User: Here are the two chains. The target is an RNA polymerase sigma factor 70 region 4 type 2 domain-containing protein from a Verrucomicrobiota bacterium, and the binder is a 65-residue minibinder.
Target: MVGKEATTGLGNTLVDEIEARNVWGFQISVSAPKQNLAQLYRFCFLMLGDSGKAQEVFQRTLHEAARRAAREGLPNERFWLFRDARWRCLEASETDLQAEPLEIEEQEITAGTASQIERLEPIQLAIWISAAPEPQRTALAFFYLDEFDHREIADLAELKLSELSRLLAVGRRQFQAWLGATFPERPPV
Starting binder: MRRRRRFGKLNEEALEKYVELLEEIFEKMKKAVESGGSEEELEELLELFDEVTEEFVEVFRKSLQ

Backbone model:
């Protein structure tokens, strides 16, 4: 009963705690880095509707995360990355689309809306989401990123959970109007 | 049938290689700071980090197809 628990790598106990507690910011990304980084880029893409702008924000976020973690020794939690990316997307985004009438509420209730959104190609999804005003754009981007549950999205977007639910419902109603304006002739379902 | 994959397939082999490279650069940045390395050394490592990130993002951009 000796040696193993007390001296398993002596100074290693502290090192193990550092590795386990993500003292170095990229340890969050190291433990599941590929998926977290892919989703970070995809979030930027949904927010901006443009792969080049998304690339720029993604690179800025990672640059600052790496600099901050290296210089300050502070971990960059997953939530920090997405909040920083959101802020940079807002800064890079000069236009919030307020394009259209919101009167298609009865049609939003139809069961087909969710399926139609689910079938969008990534660029079409991003064009629709990036056109929404804040905070609806952020709520939609996090929701269709499909990485976070509703409580996490509300936290990231700085919304009450009830407000998030309303914004998502409004967004789905606006989707039908957006779809009609973008594709005036829809096939019947 | 099953849910449609929202985003395209990731090149997992390329992704793994780039992640390992970014991790190596970051560890060098960390060691430079801990050992009292110059600000110039840190900036050079950040530039290398940025170059790798630029190539790395192409994996994600291609997955939009």
């Amino acid at each position: 009963m000796v040696g193993k628990e007390a001296t398993t790598g002596l100074g290693n106990t502290l090192v193990d705690e550092i590795e386990a507690r993500n003292v170095w910011g990229f340890q969050i990304s190291v433990s599941a880095p590929k998926q977290n980084l892919a989703q970070l880029y995809r979030f930027c893409f949904l927010m901006l509707g443009d792969s080049g702008k998304a690339q720029e924000v993604f690179q800025r976020t990672l640059h600052e995360a790496a600099r901050r973690a290296a210089r300050e020794g502070l971990p960059n939690e997953r939530f920090w990355l997405f909040r920083d990316a959101r802020w940079r997307c807002l800064e890079a985004s000069e236009t919030d689309l307020q394009a259209e009438p919101l009167e298609i509420e009865e049609q939003e209730i139809t069961a087909g809306t969710a399926s139609q959104i689910e079938r969008l190609e990534p660029i079409q999804l991003a064009i629709w989401i990036s056109a929404a005003p804040e905070p609806q754009r952020t709520a939609l981007a996090f929701f269709y990123l499909d990485e976070f549950d509703h409580r996490e999205i509300a936290d990231l977007a700085e919304l009450k959970l009830s407000e998030l639910s309303r914004l998502l419902a409004v967004g789905r109603r606006q989707f039908q109007a957006w779809l009609g304006a973008t594709f005036p002739e829809r096939p019947p379902v | 049938m099953r849910r449609r994959r929202r985003f395209g397939k990731l090149n997992e082999e390329a992704l793994e290689k780039y992640v390992e490279l970014l991790e190596e650069i970051f560890e060098k940045m960390k060691k430079a700071v801990e050992s009292g390395g110059s600000e110039e050394e840190l900036e050079e490592l950040l530039e290398l980090f940025d170059e790798v990130t630029e190539e790395f993002v192409e994996v994600f951009r291609k997955s939009l197809q």
Where does the binder sit, and what is it touching?

Advisor: It lies mainly against target helices. One stretch runs from K34 through L37, A38, Y41, R42, F45 and L46; another from Q55 and F58 through L62, H63 and A66 to A70 and R71. A third patch lies around I117 to L125. So the surface is greasy, with basic residues around it. The binder meets it with an N-terminal loop (R4, R6, F7) and two helices. Helix 1 brings L15, E16, F26 and M29; helix 2 brings L46, F49, D50, F56, V57, F60, R61 and L64. Both the structures and the verdicts below are computed, with no laboratory measurement behind them: each effect is called from how well a model rates the predicted interface.

User: Start with the variant carrying E34D and F60H. Would it be preferred over the incumbent for engaging the target?

Advisor: No, the incumbent is predicted to bind far better, and it stays. E34, on helix 1, only grazes the target's W24, while F60, on helix 2, is buried against L37, A38, Y41 and F58. With both substitutions the model finds no placement it trusts. Histidine is more polar than phenylalanine, which probably suits that greasy pocket poorly, but the two changes came together, so neither can be blamed alone.

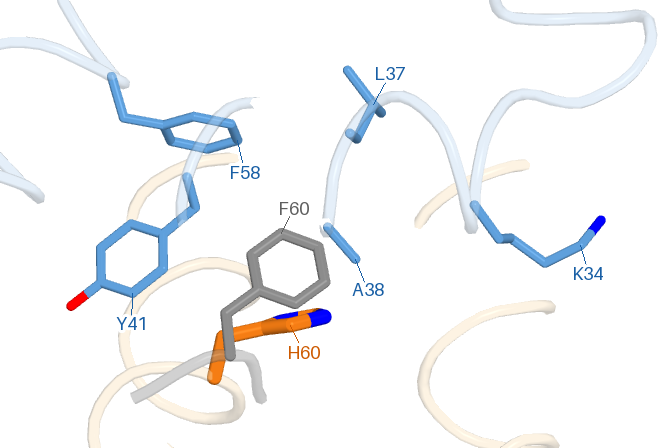
F60H laid onto the earlier design's pose, with the old side chain gray, the new one orange and target residues K34, L37, A38, Y41 and F58 blue. Here and below, any dashes link polar atoms that lie close in one sampled model; the text counts only contacts that most of the models share.

User: Next, D50E with R61W, both on helix 2. Does the pair raise binding?

Advisor: It doesn't; it is predicted to lower it by a large margin, so the incumbent is unchanged. D50 hydrogen-bonds to the target's H63. R61 lies on Y41 and hydrogen-bonds to S51 and Q55. In the variant no reliable pose remains. Tryptophan could still stack on an aromatic ring, but it lacks arginine's charge and most of its hydrogen-bonding capacity, which may matter beside S51 and Q55. D50E keeps the charge and adds length; its share of the loss is unknown.

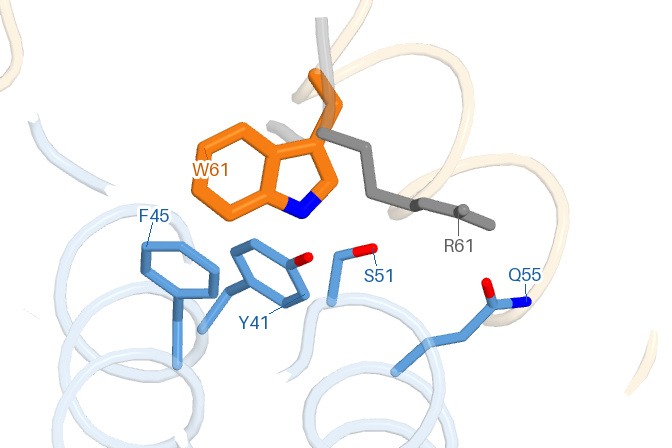
R61W laid onto the earlier design's pose, beside target residues Y41, F45, S51 and Q55.

User: True or false: F7L, in the N-terminal loop, would boost the binder's affinity for the target?

Advisor: False; predicted affinity goes down, and steeply. The incumbent stays. F7 sits against the target's R42, L46 and P122, bridging the first helix and the I117 to L125 patch. Leucine is also hydrophobic, yet the model loses any dependable pose. As this is a single substitution, the effect belongs to position 7. The likely reason is that leucine lacks the flat aromatic face that phenylalanine offers to R42 and P122.

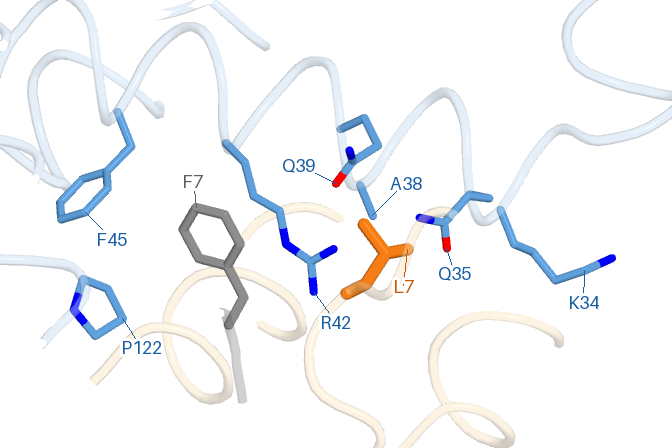
F7L laid onto the earlier design's pose, near target residues K34, Q35, A38, Q39, R42, F45 and P122.

User: How would you describe the impact of R4S plus R61I on binding?

Advisor: Negative, most likely, and strongly so; the prediction leaves the incumbent in place. R4, in the loop, forms a salt bridge with the target's E121, and its side chain hydrogen-bonds to the backbone of R119 and L120. R61 has the contacts described before, with Y41, S51 and Q55. No credible pose survives the double change. Serine and isoleucine both remove a positive charge, and isoleucine cannot hydrogen-bond through its side chain, so lost polar contacts are a reasonable explanation. The pair doesn't show which loss matters more.

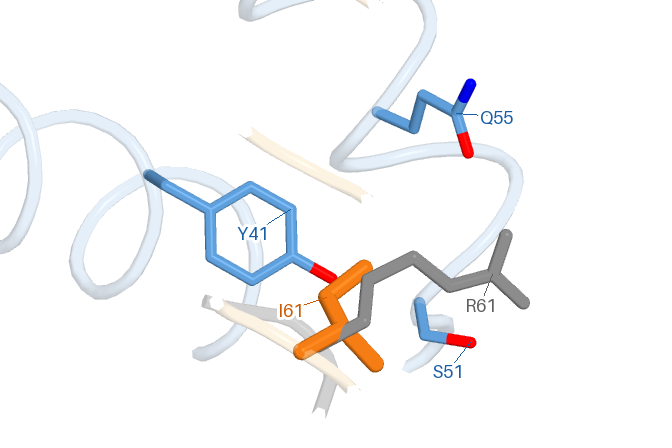
R61I laid onto the earlier design's pose, with target residues Y41, S51 and Q55.

User: Give a verdict on E23Y, on helix 1: tighter, looser, or same binding?

Advisor: Looser, by a wide margin, according to the prediction, so the incumbent holds. E23 makes only slight contact with the target's V30, so there is little interaction to lose. Even so, the variant has no pose the model stands behind. Tyrosine is much bulkier than glutamate and may crowd this edge of the interface, but the contacts themselves don't explain so large a drop.

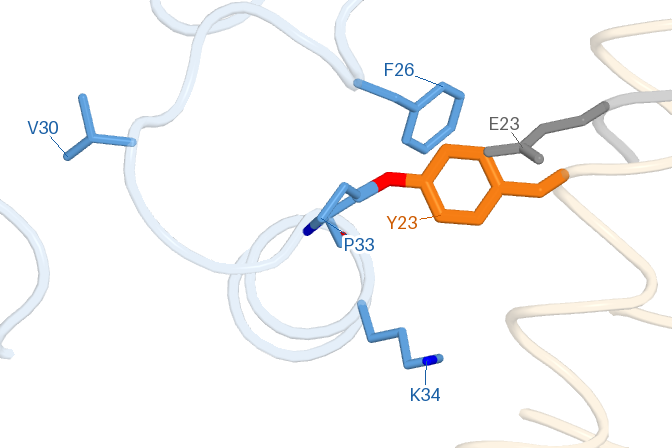
E23Y on helix 1, with target residues F26, V30, P33 and K34.

User: Would you expect T53L together with E54K to loosen this binder's hold on the target?

Advisor: Yes, it is predicted to loosen it severely, and the incumbent remains. Both residues are on helix 2. T53 rests on the target's F58 and Q59, while E54 lightly touches Q55 and Q59. The variant gives no trustworthy pose. E54K reverses a charge and T53L brings in a larger, wholly nonpolar side chain; either could be disruptive, and the result can't separate them.

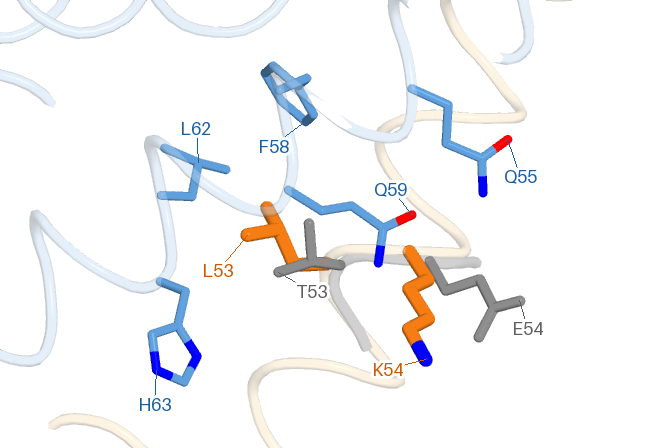
T53L and E54K laid onto the earlier design's pose, with target residues Q55, F58, Q59, L62 and H63.

User: Now F26V on helix 1. Would that variant be preferred over the incumbent for engaging the target?

Advisor: Yes, it is predicted to bind better, and it becomes the new incumbent. The binder's F26 lies on the target's own F26 and on A69 and A70. V26 contacts A66 instead, and elsewhere the binder's L42 no longer reaches R71. The contact list therefore gets shorter while the prediction improves, so contacts alone don't explain the gain. One possibility is that a smaller side chain sits more comfortably against this alanine-rich helix.

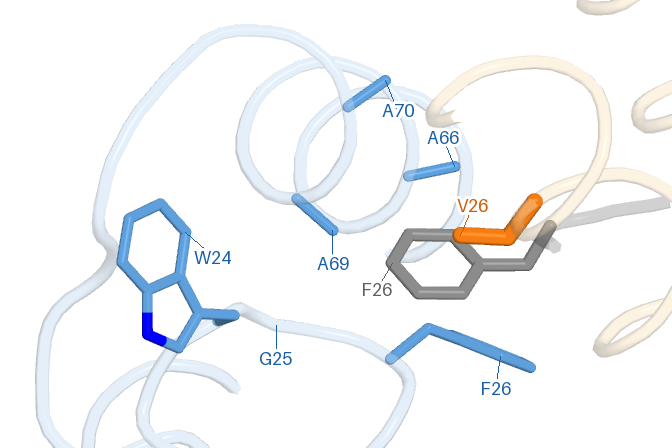
F26V on helix 1, with target residues W24, G25, F26, A66, A69 and A70.

User: On that V26 background, take F7E with M29E. Does it raise binding?

Advisor: It doesn't; predicted binding falls far below the incumbent, which stays. F7 still covers R42, L46 and P122, and M29, on helix 1, packs against A70. With two glutamates there the model can't settle on a pose. An acid at position 7 might have been expected to pair with the target's R42, but that evidently doesn't rescue the variant. Putting charge where both positions have nonpolar contacts is the likely problem, though the two effects are not separated.

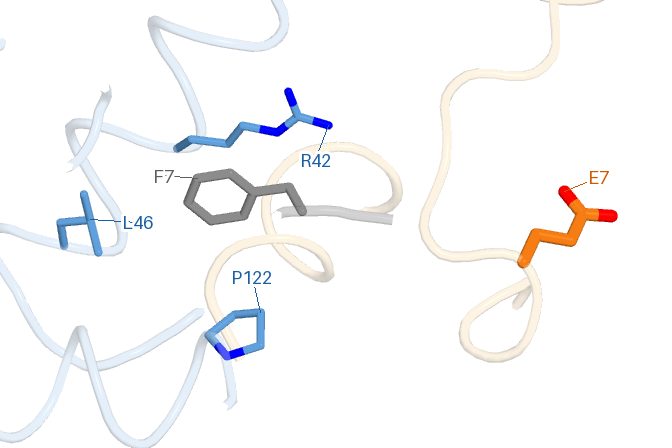
F7E laid onto the earlier design's pose, facing target residues R42, L46 and P122.

User: True or false: R3N plus K30E would boost the binder's affinity for the target?

Advisor: True, predicted affinity goes up, and this variant becomes the incumbent. R3, in the loop, lies against the target's D146, and N3 scarcely reaches it. K30, on helix 1, packs on A69 and A70; E30 keeps only A70. Both positions lose contact, so the listed interactions don't account for the improvement. Nor can it be assigned to one substitution. It does suggest that neither positive charge is needed.

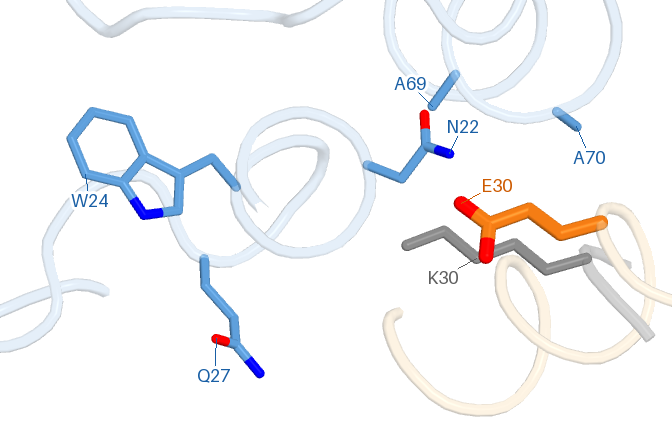
K30E on helix 1, with target residues N22, W24, Q27, A69 and A70.

User: How would you describe the impact of E23N and F60V on binding?

Advisor: Positive, most likely, and by a large margin; the pair is carried forward as the new incumbent. At position 23, glutamate and asparagine both pack on the target's F26. At position 60, phenylalanine touches L37, A38, Y41 and F58, while valine keeps A38 and Y41. The predicted pose also shifts: R6 now packs on Y144 and L10 on R42, while E12 swaps its salt bridge with K34 for simple packing. Valine stays nonpolar, as this pocket seems to prefer, and its smaller size may let the binder settle differently. The gain still belongs to the pair.

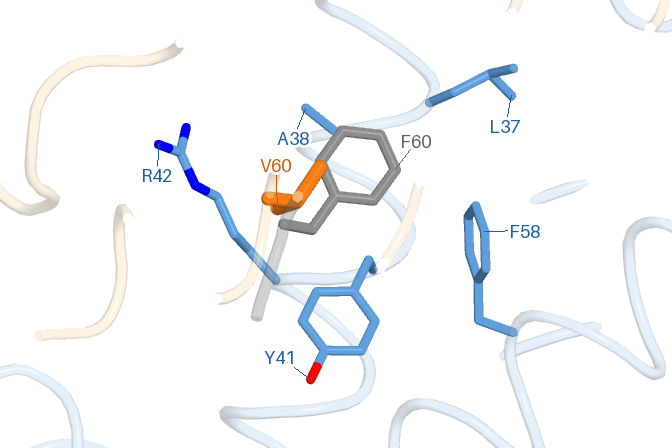
F60V on helix 2, with target residues L37, A38, Y41, R42 and F58.

User: Give a verdict on E12D, near the start of helix 1: tighter, looser, or same binding?

Advisor: About the same, by prediction, so the incumbent is kept. E12 packs on the target's K34, and D12 does too. The binder's L64 also gains contact with P122, without a visible benefit. Both side chains are acidic and suit a lysine neighbor, which probably explains why the shorter one is tolerated.

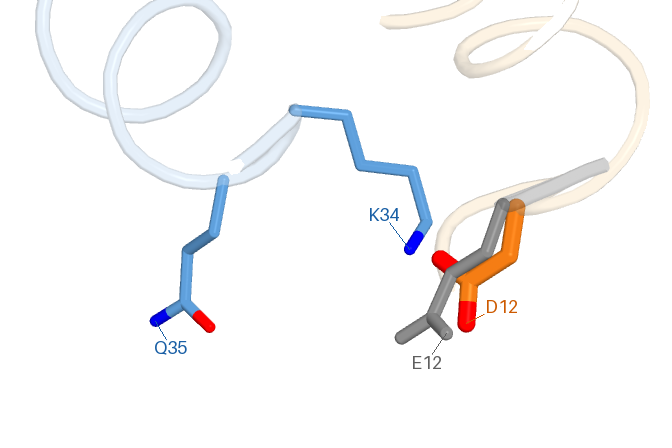
E12D on helix 1, with target residues K34 and Q35.

User: Would you expect T53V, on helix 2, to loosen this binder's hold on the target?

Advisor: No, the predicted hold is essentially unchanged, and the incumbent stays. T53 packs on F58 and Q59; V53 keeps both and adds L62. Valine and threonine are close in size, so the swap costs little space, and the extra nonpolar contact brings no clear gain.

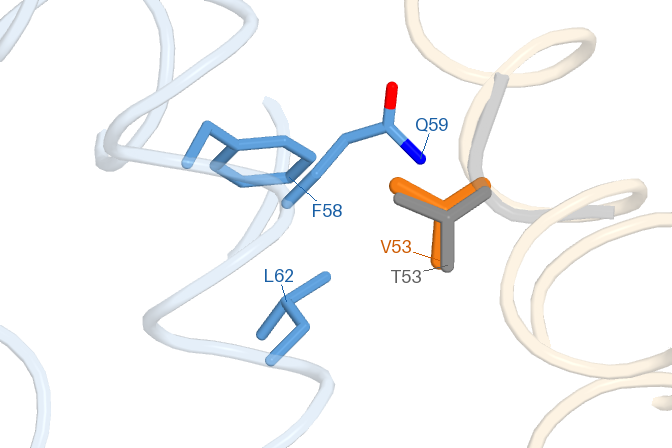
T53V on helix 2, with target residues F58, Q59 and L62.

User: What about S63T, near the end of helix 2? Would that variant be preferred over the incumbent for engaging the target?

Advisor: No; neither is predicted to bind better, so the incumbent remains. S63 hydrogen-bonds to the target's R42, and T63 does the same. Both carry a hydroxyl, which fits the flat result. New contacts from R6 to E118 and from E12 to Q35 don't shift the prediction noticeably.

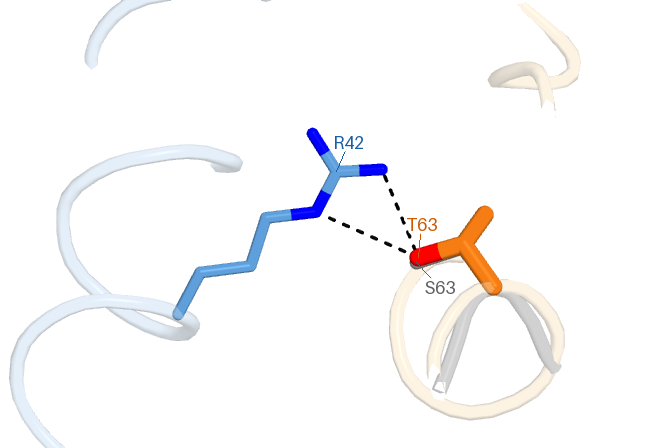
S63T on helix 2, beside target residue R42.

User: Take M29S with F56I, one on each helix. Does the pair raise binding?

Advisor: It doesn't; it is predicted to lower it, plainly though not drastically, and the incumbent stays. M29 packs on A66 and A70, whereas S29 touches W24 instead. F56 covers L37, A38 and F58, whereas I56 keeps only F58. The pose shifts, and the loop loses F7's contact with L46 and the backbone hydrogen bond from G8 to R42. Less nonpolar coverage at both positions is a plausible cause, but the pair doesn't divide the blame.

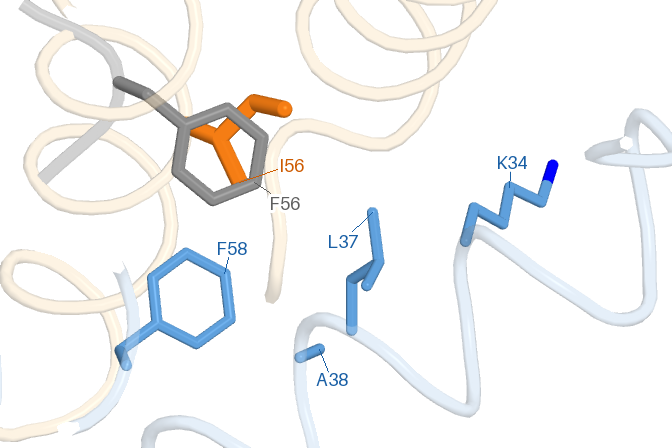
F56I on helix 2, with target residues K34, L37, A38 and F58.

User: True or false: M1S plus S63A would boost the binder's affinity for the target?

Advisor: False; predicted affinity stays about level, and the incumbent is kept. M1 only brushes S115 and E118, and S1 has no steady contact. A63 gives up the hydrogen bond to R42. The pose moves too: R6 leaves Y144, F7 leaves P122 and G8 loses its backbone bond to R42, while T53 gains a hydrogen bond to Q59 and L64 reaches P122. Those gains may offset the losses. At any rate, the hydrogen bond from position 63 doesn't look essential.

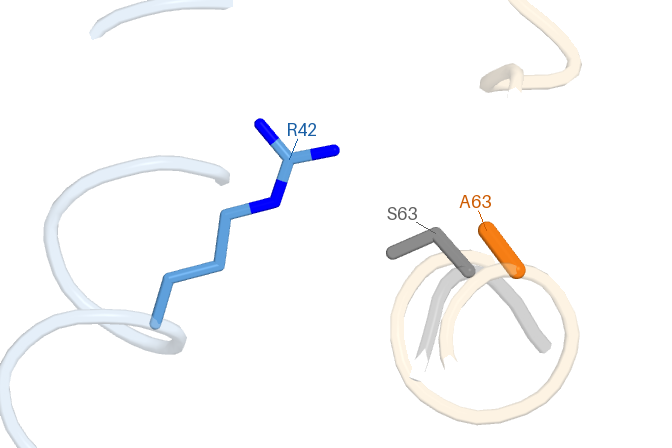
S63A on helix 2, beside target residue R42.

User: And F7R with D50F: how would you describe the impact on binding?

Advisor: Negative, most likely, and heavily so; the prediction keeps the incumbent. F7 packs on R42, L46 and P122. D50 hydrogen-bonds to H63 through its side chain and to Q59 through its backbone. The variant has no pose worth relying on. Arginine at position 7 brings a positive charge toward the target's R42, and phenylalanine at position 50 can't replace aspartate's polar contact with H63. Either could hurt, and the pair leaves their shares open.

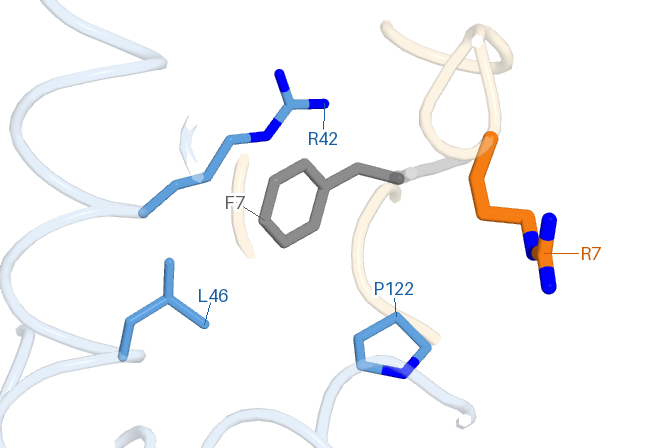
F7R laid onto the earlier design's pose, facing target residues R42, L46 and P122.

User: Which design stands as the best overall, and how does it differ from the start?

Advisor: It is the incumbent that arose from E23N and F60V, which also carries F26V, R3N and K30E. It is predicted to be far better than the starting design, with a confidently modelled interface, though whether it really binds is unknown.
Final binder: MRNRRRFGKLNEEALEKYVELLNEIVEKMEKAVESGGSEEELEELLELFDEVTEEFVEVVRKSLQ

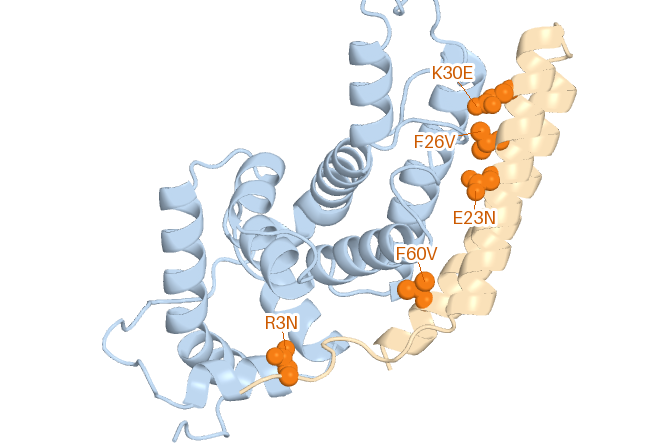
The whole final complex, with the target pale blue, the binder pale orange and the side chains that differ from the start shown as orange spheres.

User: So what does this target want from a binder?

Advisor: The predictions favor an aromatic anchor in the loop: F7 against R42, L46 and P122. Leucine alone fails there, and glutamate and arginine fail in pairs, so neither general greasiness nor charge seems to replace the ring.

On helix 2, the surface around L37, A38, Y41 and F58 calls for nonpolar side chains. F56, V57 and V60 supply them. Position 60 appears to accept valine but not histidine, though both were tested alongside other changes. Nearby, D50 and R61 are best kept as polar partners, for H63 and for the Y41 edge; every variant that replaced either one collapsed, always in combination. Position 53 takes threonine or valine equally well, and position 63 tolerates serine, threonine and probably alanine.

On helix 1, the alanine-rich stretch from A66 to A70 favors modest, nonpolar side chains: V26 beats phenylalanine on its own, and M29 looks worth keeping. An acid at position 12 suits K34, whether glutamate or aspartate. At position 23, avoid tyrosine; asparagine is acceptable in the best design.

What to avoid, then, is charge in the greasy contacts, bulk at the helix 1 edge, and the assumption that more contacts mean a better prediction. Two of the improvements here came with fewer listed contacts at the changed positions and no clear explanation from them.